A leucine on one of the target's helices sat in the middle of the binding site, with a proline on one side, an aspartate on the other and several arginines farther out. The target was an acetylglutamate kinase from Actinomycetota, or possibly one domain of it, and the starting design was a helical minibinder of 66 residues. The structures and binding outcomes described here were all computed, with no measured affinity to back them.

Target sequence: MGLRPLKAVRRAKRGVHNVSGALVAKLGGNALALLPDALAAADGRPLVLVHGGGAQITALMTQRGIPARFVDGRRFTDLPTLACARVALADVSDELVAALRAVGREAQAFRQGELLQCTRRVDLGLVGEPATVSADAIRAAWGADRIPLIAPIGRDLDTPRLLNVNADDVAAAVAIAIEADELAFLSDVPGVMDDAGVMLQQISASAPPIVTGGMLPKLEACAAALSGGVRCVRIGAGTEVRA

Starting binder: MSKEDELYMEANDRLLDEVEKSDSLEELAENARKISDEYYRKSGLPIDFEANFEGVKEEYEEYKKR

That leucine was the target's Leu79, and the binder met it with its first and third helices. At each step a script made one swap in the parent sequence, meaning the best design so far, and the variant was compared with that parent. Every swap below names a binder position.

Step 1, p.Tyr8Asn, was predicted to diminish binding sharply. Tyr8, on the binder's first helix, had rested against the target's Asp78 and formed a hydrogen bond with it. With asparagine there, the complex could not be modelled reliably. Asparagine can also form hydrogen bonds, but it probably lacked the reach and broad surface of the tyrosine ring.

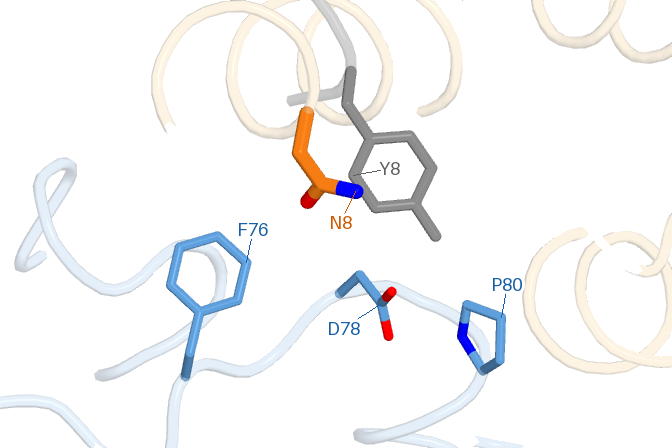
The p.Tyr8Asn swap, with the old side chain in gray, the new one in orange and the target's Phe76, Asp78 and Pro80 in blue. Throughout, dashed lines are the polar contacts of just the one model drawn; the discussion ignores those that don't recur across predictions.

In step 2, p.Leu15Met came out far ahead in the prediction. Leucine and methionine at this first-helix position both lay against the target's Leu79, while elsewhere the binder's Glu58 gave up a salt bridge to the target's Arg64. The contacts alone did not explain so large a gain, though a flexible, unbranched methionine may have fitted Leu79 more closely. Met15 entered the parent sequence.

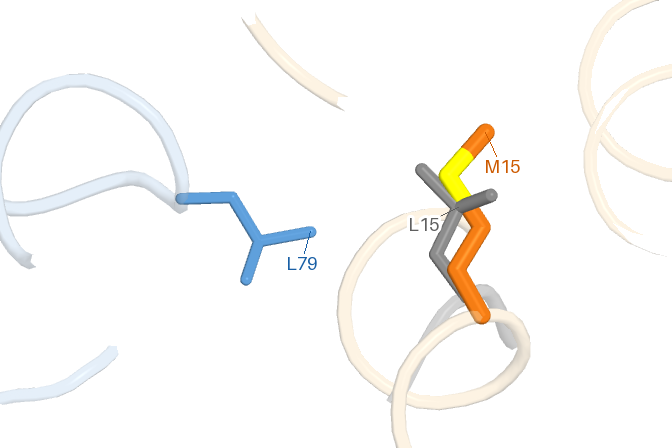
Position 15 in p.Leu15Met, beside the target's Leu79.

Step 3 introduced p.Asn12Glu, and predicted binding was much weaker. Asn12, on the first helix, had touched the target's Leu79 and hydrogen-bonded to its backbone. Glutamate kept those interactions but pressed its negative charge against the target's Asp78. The binder also lost contacts from Met15 to Leu79 and from Leu16 to Leu126, along with the salt bridge from Glu59 to Arg86. Charge repulsion and extra length probably both disturbed the fit.

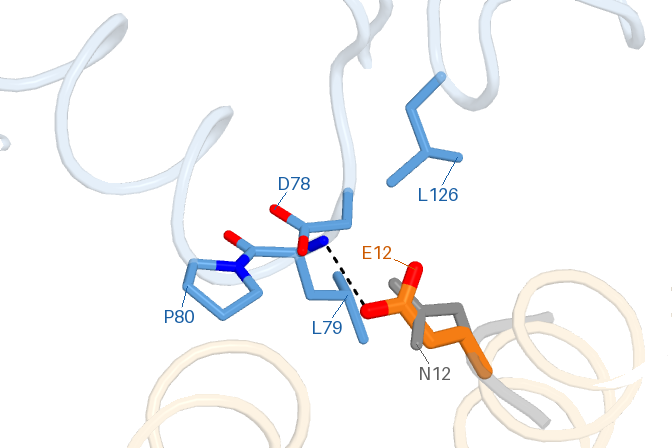
The p.Asn12Glu swap among the target's Asp78, Leu79, Pro80 and Leu126.

With p.Asn12Phe, step 4 brought a large predicted loss. The ring could not form the hydrogen bond to Leu79 and lay instead against the target's Phe76, Asp78, Gly125 and Leu126, and the binder shifted on the site. Its Asp5 traded a salt bridge with Arg69 for contact with Val71 and a hydrogen bond to the backbone of Asp72. Its Tyr8 moved onto Arg69, and neither Tyr8 nor Met9 still rested on Asp78. The ring seemed too bulky for the original arrangement.

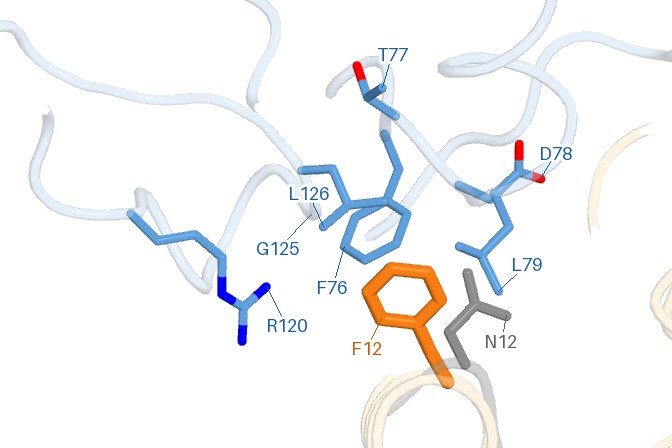
The p.Asn12Phe swap, with the old binder superposed on the new pose, near the target's Phe76, Asp78, Leu79, Gly125 and Leu126.

Predicted affinity decreased with p.Met1Val in step 5. Met1, in the loop at the start of the binder, had reached the target's Phe76 and Asp123. The shorter valine reached only Asp123, and the binder's Asp5 now leaned on Phe76. Reduced nonpolar reach was a possible cause, though a loop at the end of a chain is hard to place precisely.

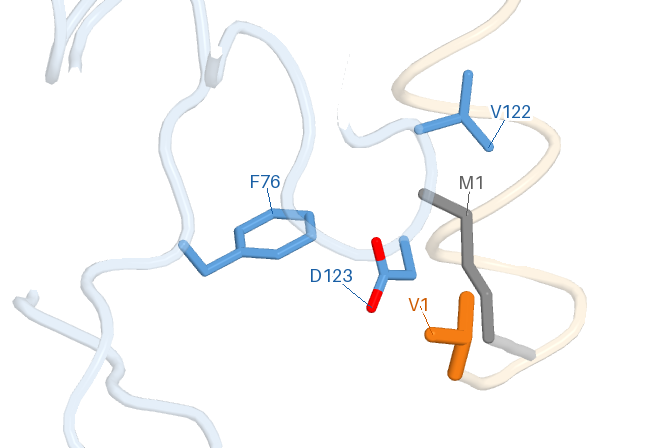
Position 1 in p.Met1Val, with the target's Phe76, Val122 and Asp123.

Step 6, p.Asn12Ile, came out far behind in the prediction. Isoleucine touched the target's Asp78 and Leu79 but had no polar group to offer the Leu79 backbone. The binder's Met15 came away from Leu79 and its Leu16 from Leu126, and its Asp13 lost the salt bridge to Arg161 present in the parent. A new contact from the binder's Arg66 to Pro160 did not compensate. The branched side chain may have nudged the first helix out of place as well as removing the hydrogen bond.

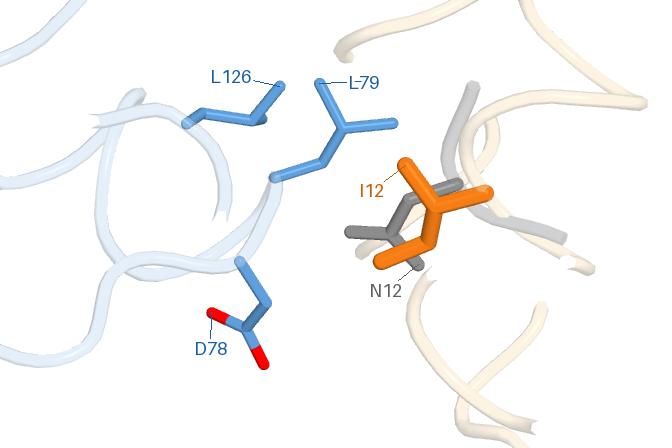
The p.Asn12Ile swap next to the target's Asp78, Leu79 and Leu126.

The charge reversal p.Glu59Arg, in step 7, was predicted to weaken binding greatly. Glu59, on the third helix, had formed a salt bridge with the target's Arg86, and the variant yielded no trustworthy binding mode. In the parent's arrangement, one arginine would have faced another, likely turning attraction into repulsion.

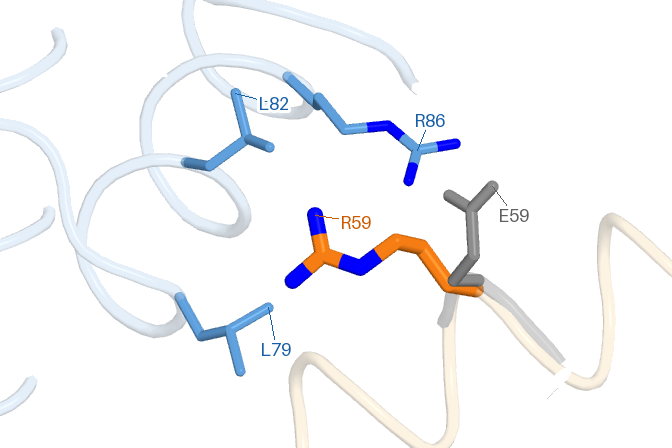
The p.Glu59Arg variant overlaid on the parent's pose, with the target's Leu79, Leu82 and Arg86.

Step 8 made the swap p.Ala51Val, at a heavy predicted loss. Ala51, on the third helix, had sat against the target's Pro80. With valine, the binder's placement became too uncertain to read contacts from. The proline may have left room for little more than a methyl group, and valine is also less suited to a helix than alanine.

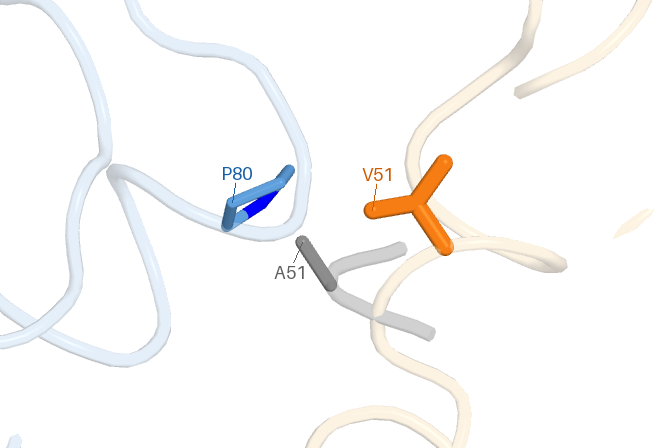
The p.Ala51Val variant placed on the parent's pose, beside the target's Pro80.

Predicted binding was weaker after p.Asp13Asn in step 9. Asp13, on the first helix, had formed salt bridges with the target's Arg120 and Arg161. Asparagine, nearly the same shape but neutral, managed only a hydrogen bond to Arg120. The comparison suggested that the negative charge itself mattered here.

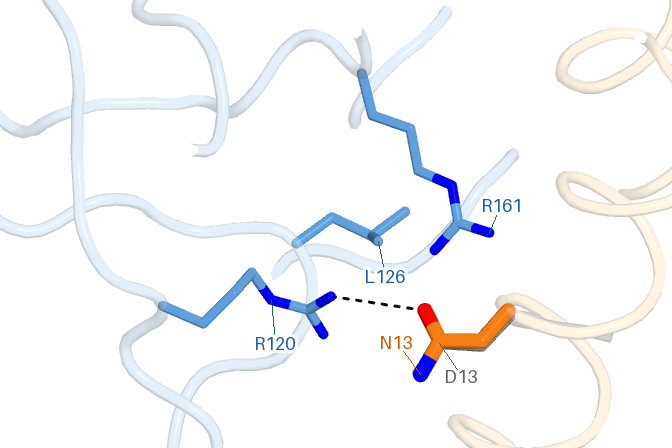
Position 13 in p.Asp13Asn, with the target's Arg120, Leu126 and Arg161.

In step 10, p.Asp13Ser lowered predicted affinity steeply. No dependable complex emerged in place of the one where Asp13 had paired with the target's Arg120 and Arg161. Serine lacked the charge, as asparagine had, and was also shorter, so it may have been unable to keep even a hydrogen bond to Arg120.

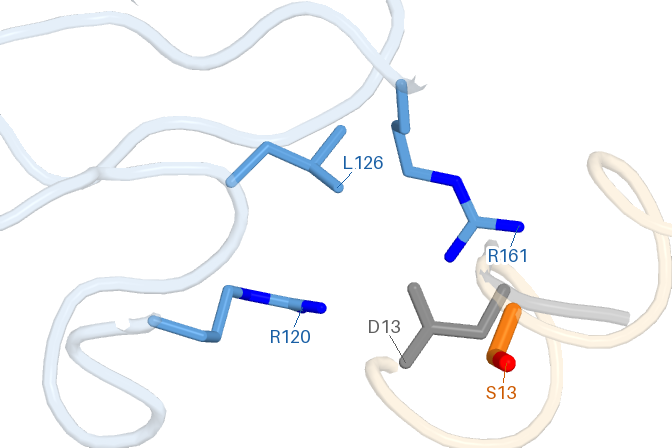
The p.Asp13Ser variant superposed on the parent's pose, near the target's Arg120, Leu126 and Arg161.

Step 11, p.Glu59Asp, left predicted binding essentially unchanged. The shorter aspartate preserved the salt bridge to the target's Arg86. Set beside the arginine variant, this suggested that the sign of the charge mattered more than the exact length of the side chain. The parent sequence kept Glu59.

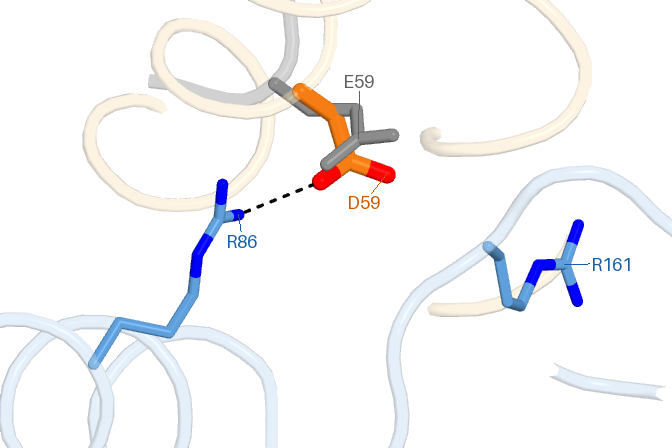
The p.Glu59Asp swap with the target's Arg86 and Arg161.

In step 12, p.Asn12Gln came out behind in the prediction. Glutamine retained the contact with the target's Leu79 and the hydrogen bond to its backbone, but it also pressed on Asp78, and the binder's Met15 lost touch with Leu79. The hydrogen bond alone was apparently not enough. Glutamate, phenylalanine, isoleucine and glutamine had all run up against Asp78, pointing to a tight space that suited the compact asparagine. A neutral amide may have been the least disruptive substitute.

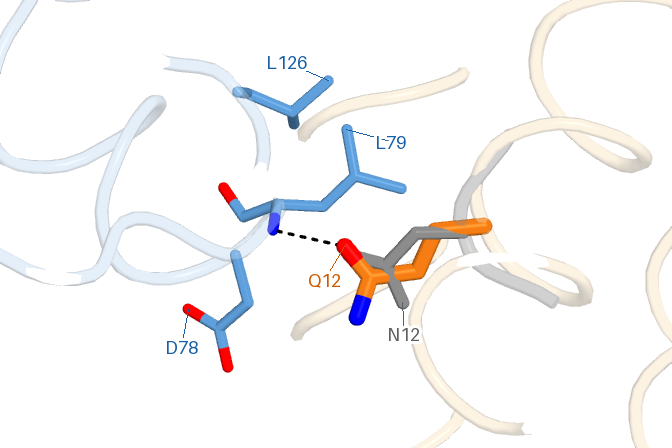
Position 12 in p.Asn12Gln, among the target's Asp78, Leu79 and Leu126.

A large predicted loss followed p.Glu58Lys in step 13. In the parent, Glu58 on the third helix lay against the target's Ala83, and lysine did the same, so the contacts offered no direct explanation. One possibility was that a positive charge was unwelcome near the target's Arg86.

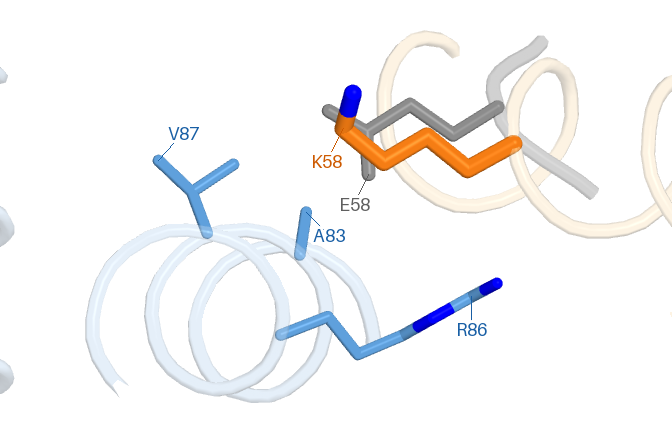
The p.Glu58Lys swap beside the target's Ala83, Arg86 and Val87.

Step 14, p.Leu16Tyr, was predicted to diminish binding severely. Leu16, on the first helix, had nestled among the target's Leu79, Leu126 and Arg161. The tyrosine variant could not be placed on the target with any certainty. A long, rigid ring with a polar tip was probably too much for a recess that fitted leucine.

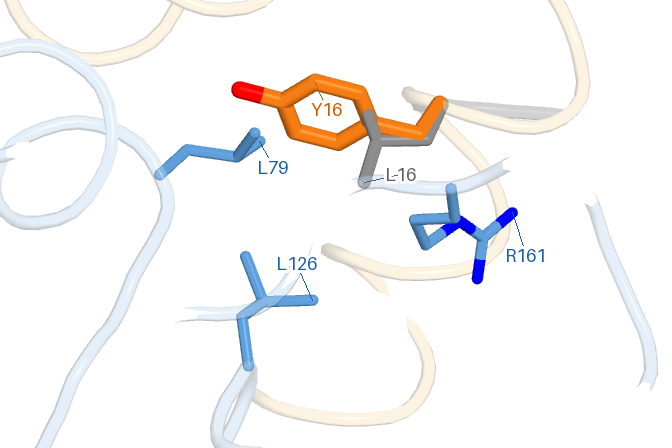
The p.Leu16Tyr variant overlaid on the parent's pose, with the target's Leu79, Leu126 and Arg161.

With p.Met9Trp in step 15, predicted affinity decreased. Met9, on the first helix, had lain across the target's Phe76, Asp78, Gly125 and Leu126. Tryptophan lost Leu126, kept the others, reached Thr77 and Leu124, and hydrogen-bonded to the backbone of Val122. The wider footprint did not help, perhaps because the stiff ring followed the surface less closely than methionine.

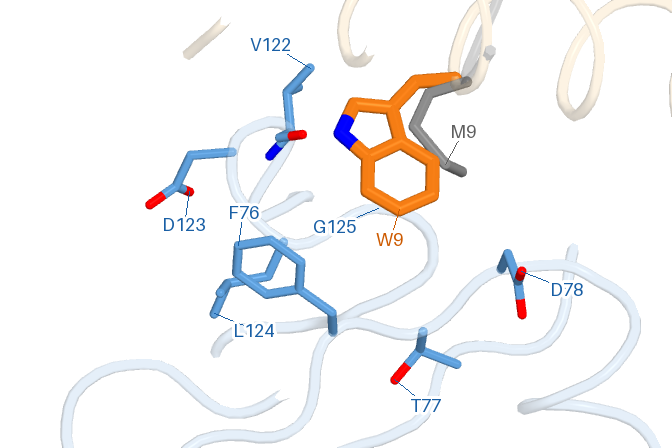
Position 9 in p.Met9Trp, with the target's Phe76, Thr77, Asp78, Val122, Leu124 and Gly125.

Step 16, p.Glu58Gln, was predicted to boost binding. Glutamine kept the contact with the target's Ala83, added a hydrogen bond to its backbone and rested against Arg86. Unlike glutamate's carboxylate, an amide can donate a hydrogen bond, and it does so without the positive charge of lysine, which plausibly explained the gain. Gln58 was carried forward.

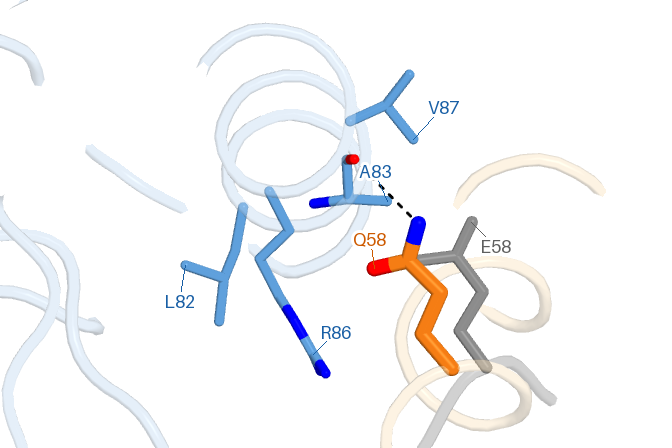
The p.Glu58Gln swap with the target's Leu82, Ala83, Arg86 and Val87.

The best design overall was p.Leu15Met+p.Glu58Gln. It came out far ahead of the starting binder in the prediction, and its interface was modelled with confidence.

Final binder: MSKEDELYMEANDRMLDEVEKSDSLEELAENARKISDEYYRKSGLPIDFEANFEGVKQEYEEYKKR

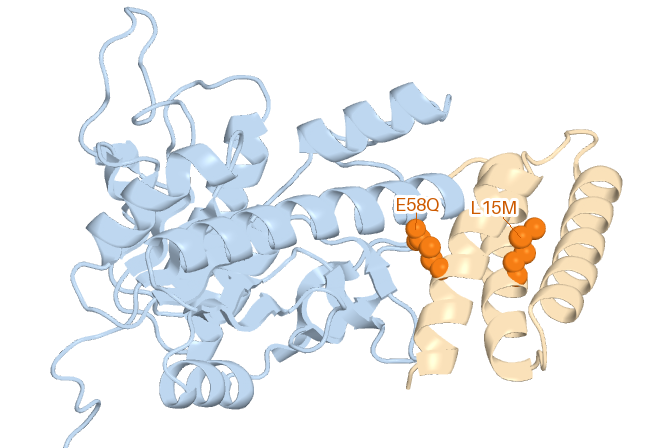
The whole final complex, with the target in pale blue, the binder in pale orange and the changed side chains, Met15 and Gln58, as orange spheres.

On this target, the predictions favored a close nonpolar fit around Leu79, supplied by the binder's Met15 and Leu16, with Asn52 and Val56 also in contact but untested. They favored a compact asparagine at binder position 12 for the Leu79 backbone, tyrosine at 8 for Asp78 and a small alanine at 51 against Pro80. Flexible methionines were preferred at 9, over Phe76 and Leu126, and at 1, beside Asp123.

Around that center, the predictions favored acidic side chains facing the target's arginines: aspartate at binder position 13 for Arg120 and Arg161, and either glutamate or aspartate at 59 for Arg86. The binder's Asp5 and Asp17 made similar pairings with Arg69 and Arg161 but were never varied. Position 58 did best with a neutral amide that could bond to the Ala83 backbone. The changes to avoid, by the same predictions, were extra bulk at 9, 12, 16 or 51, a shorter side chain at 1 or 8, a negative charge at 12 beside Asp78, loss of the charge at 13, and a positive charge at 58 or 59.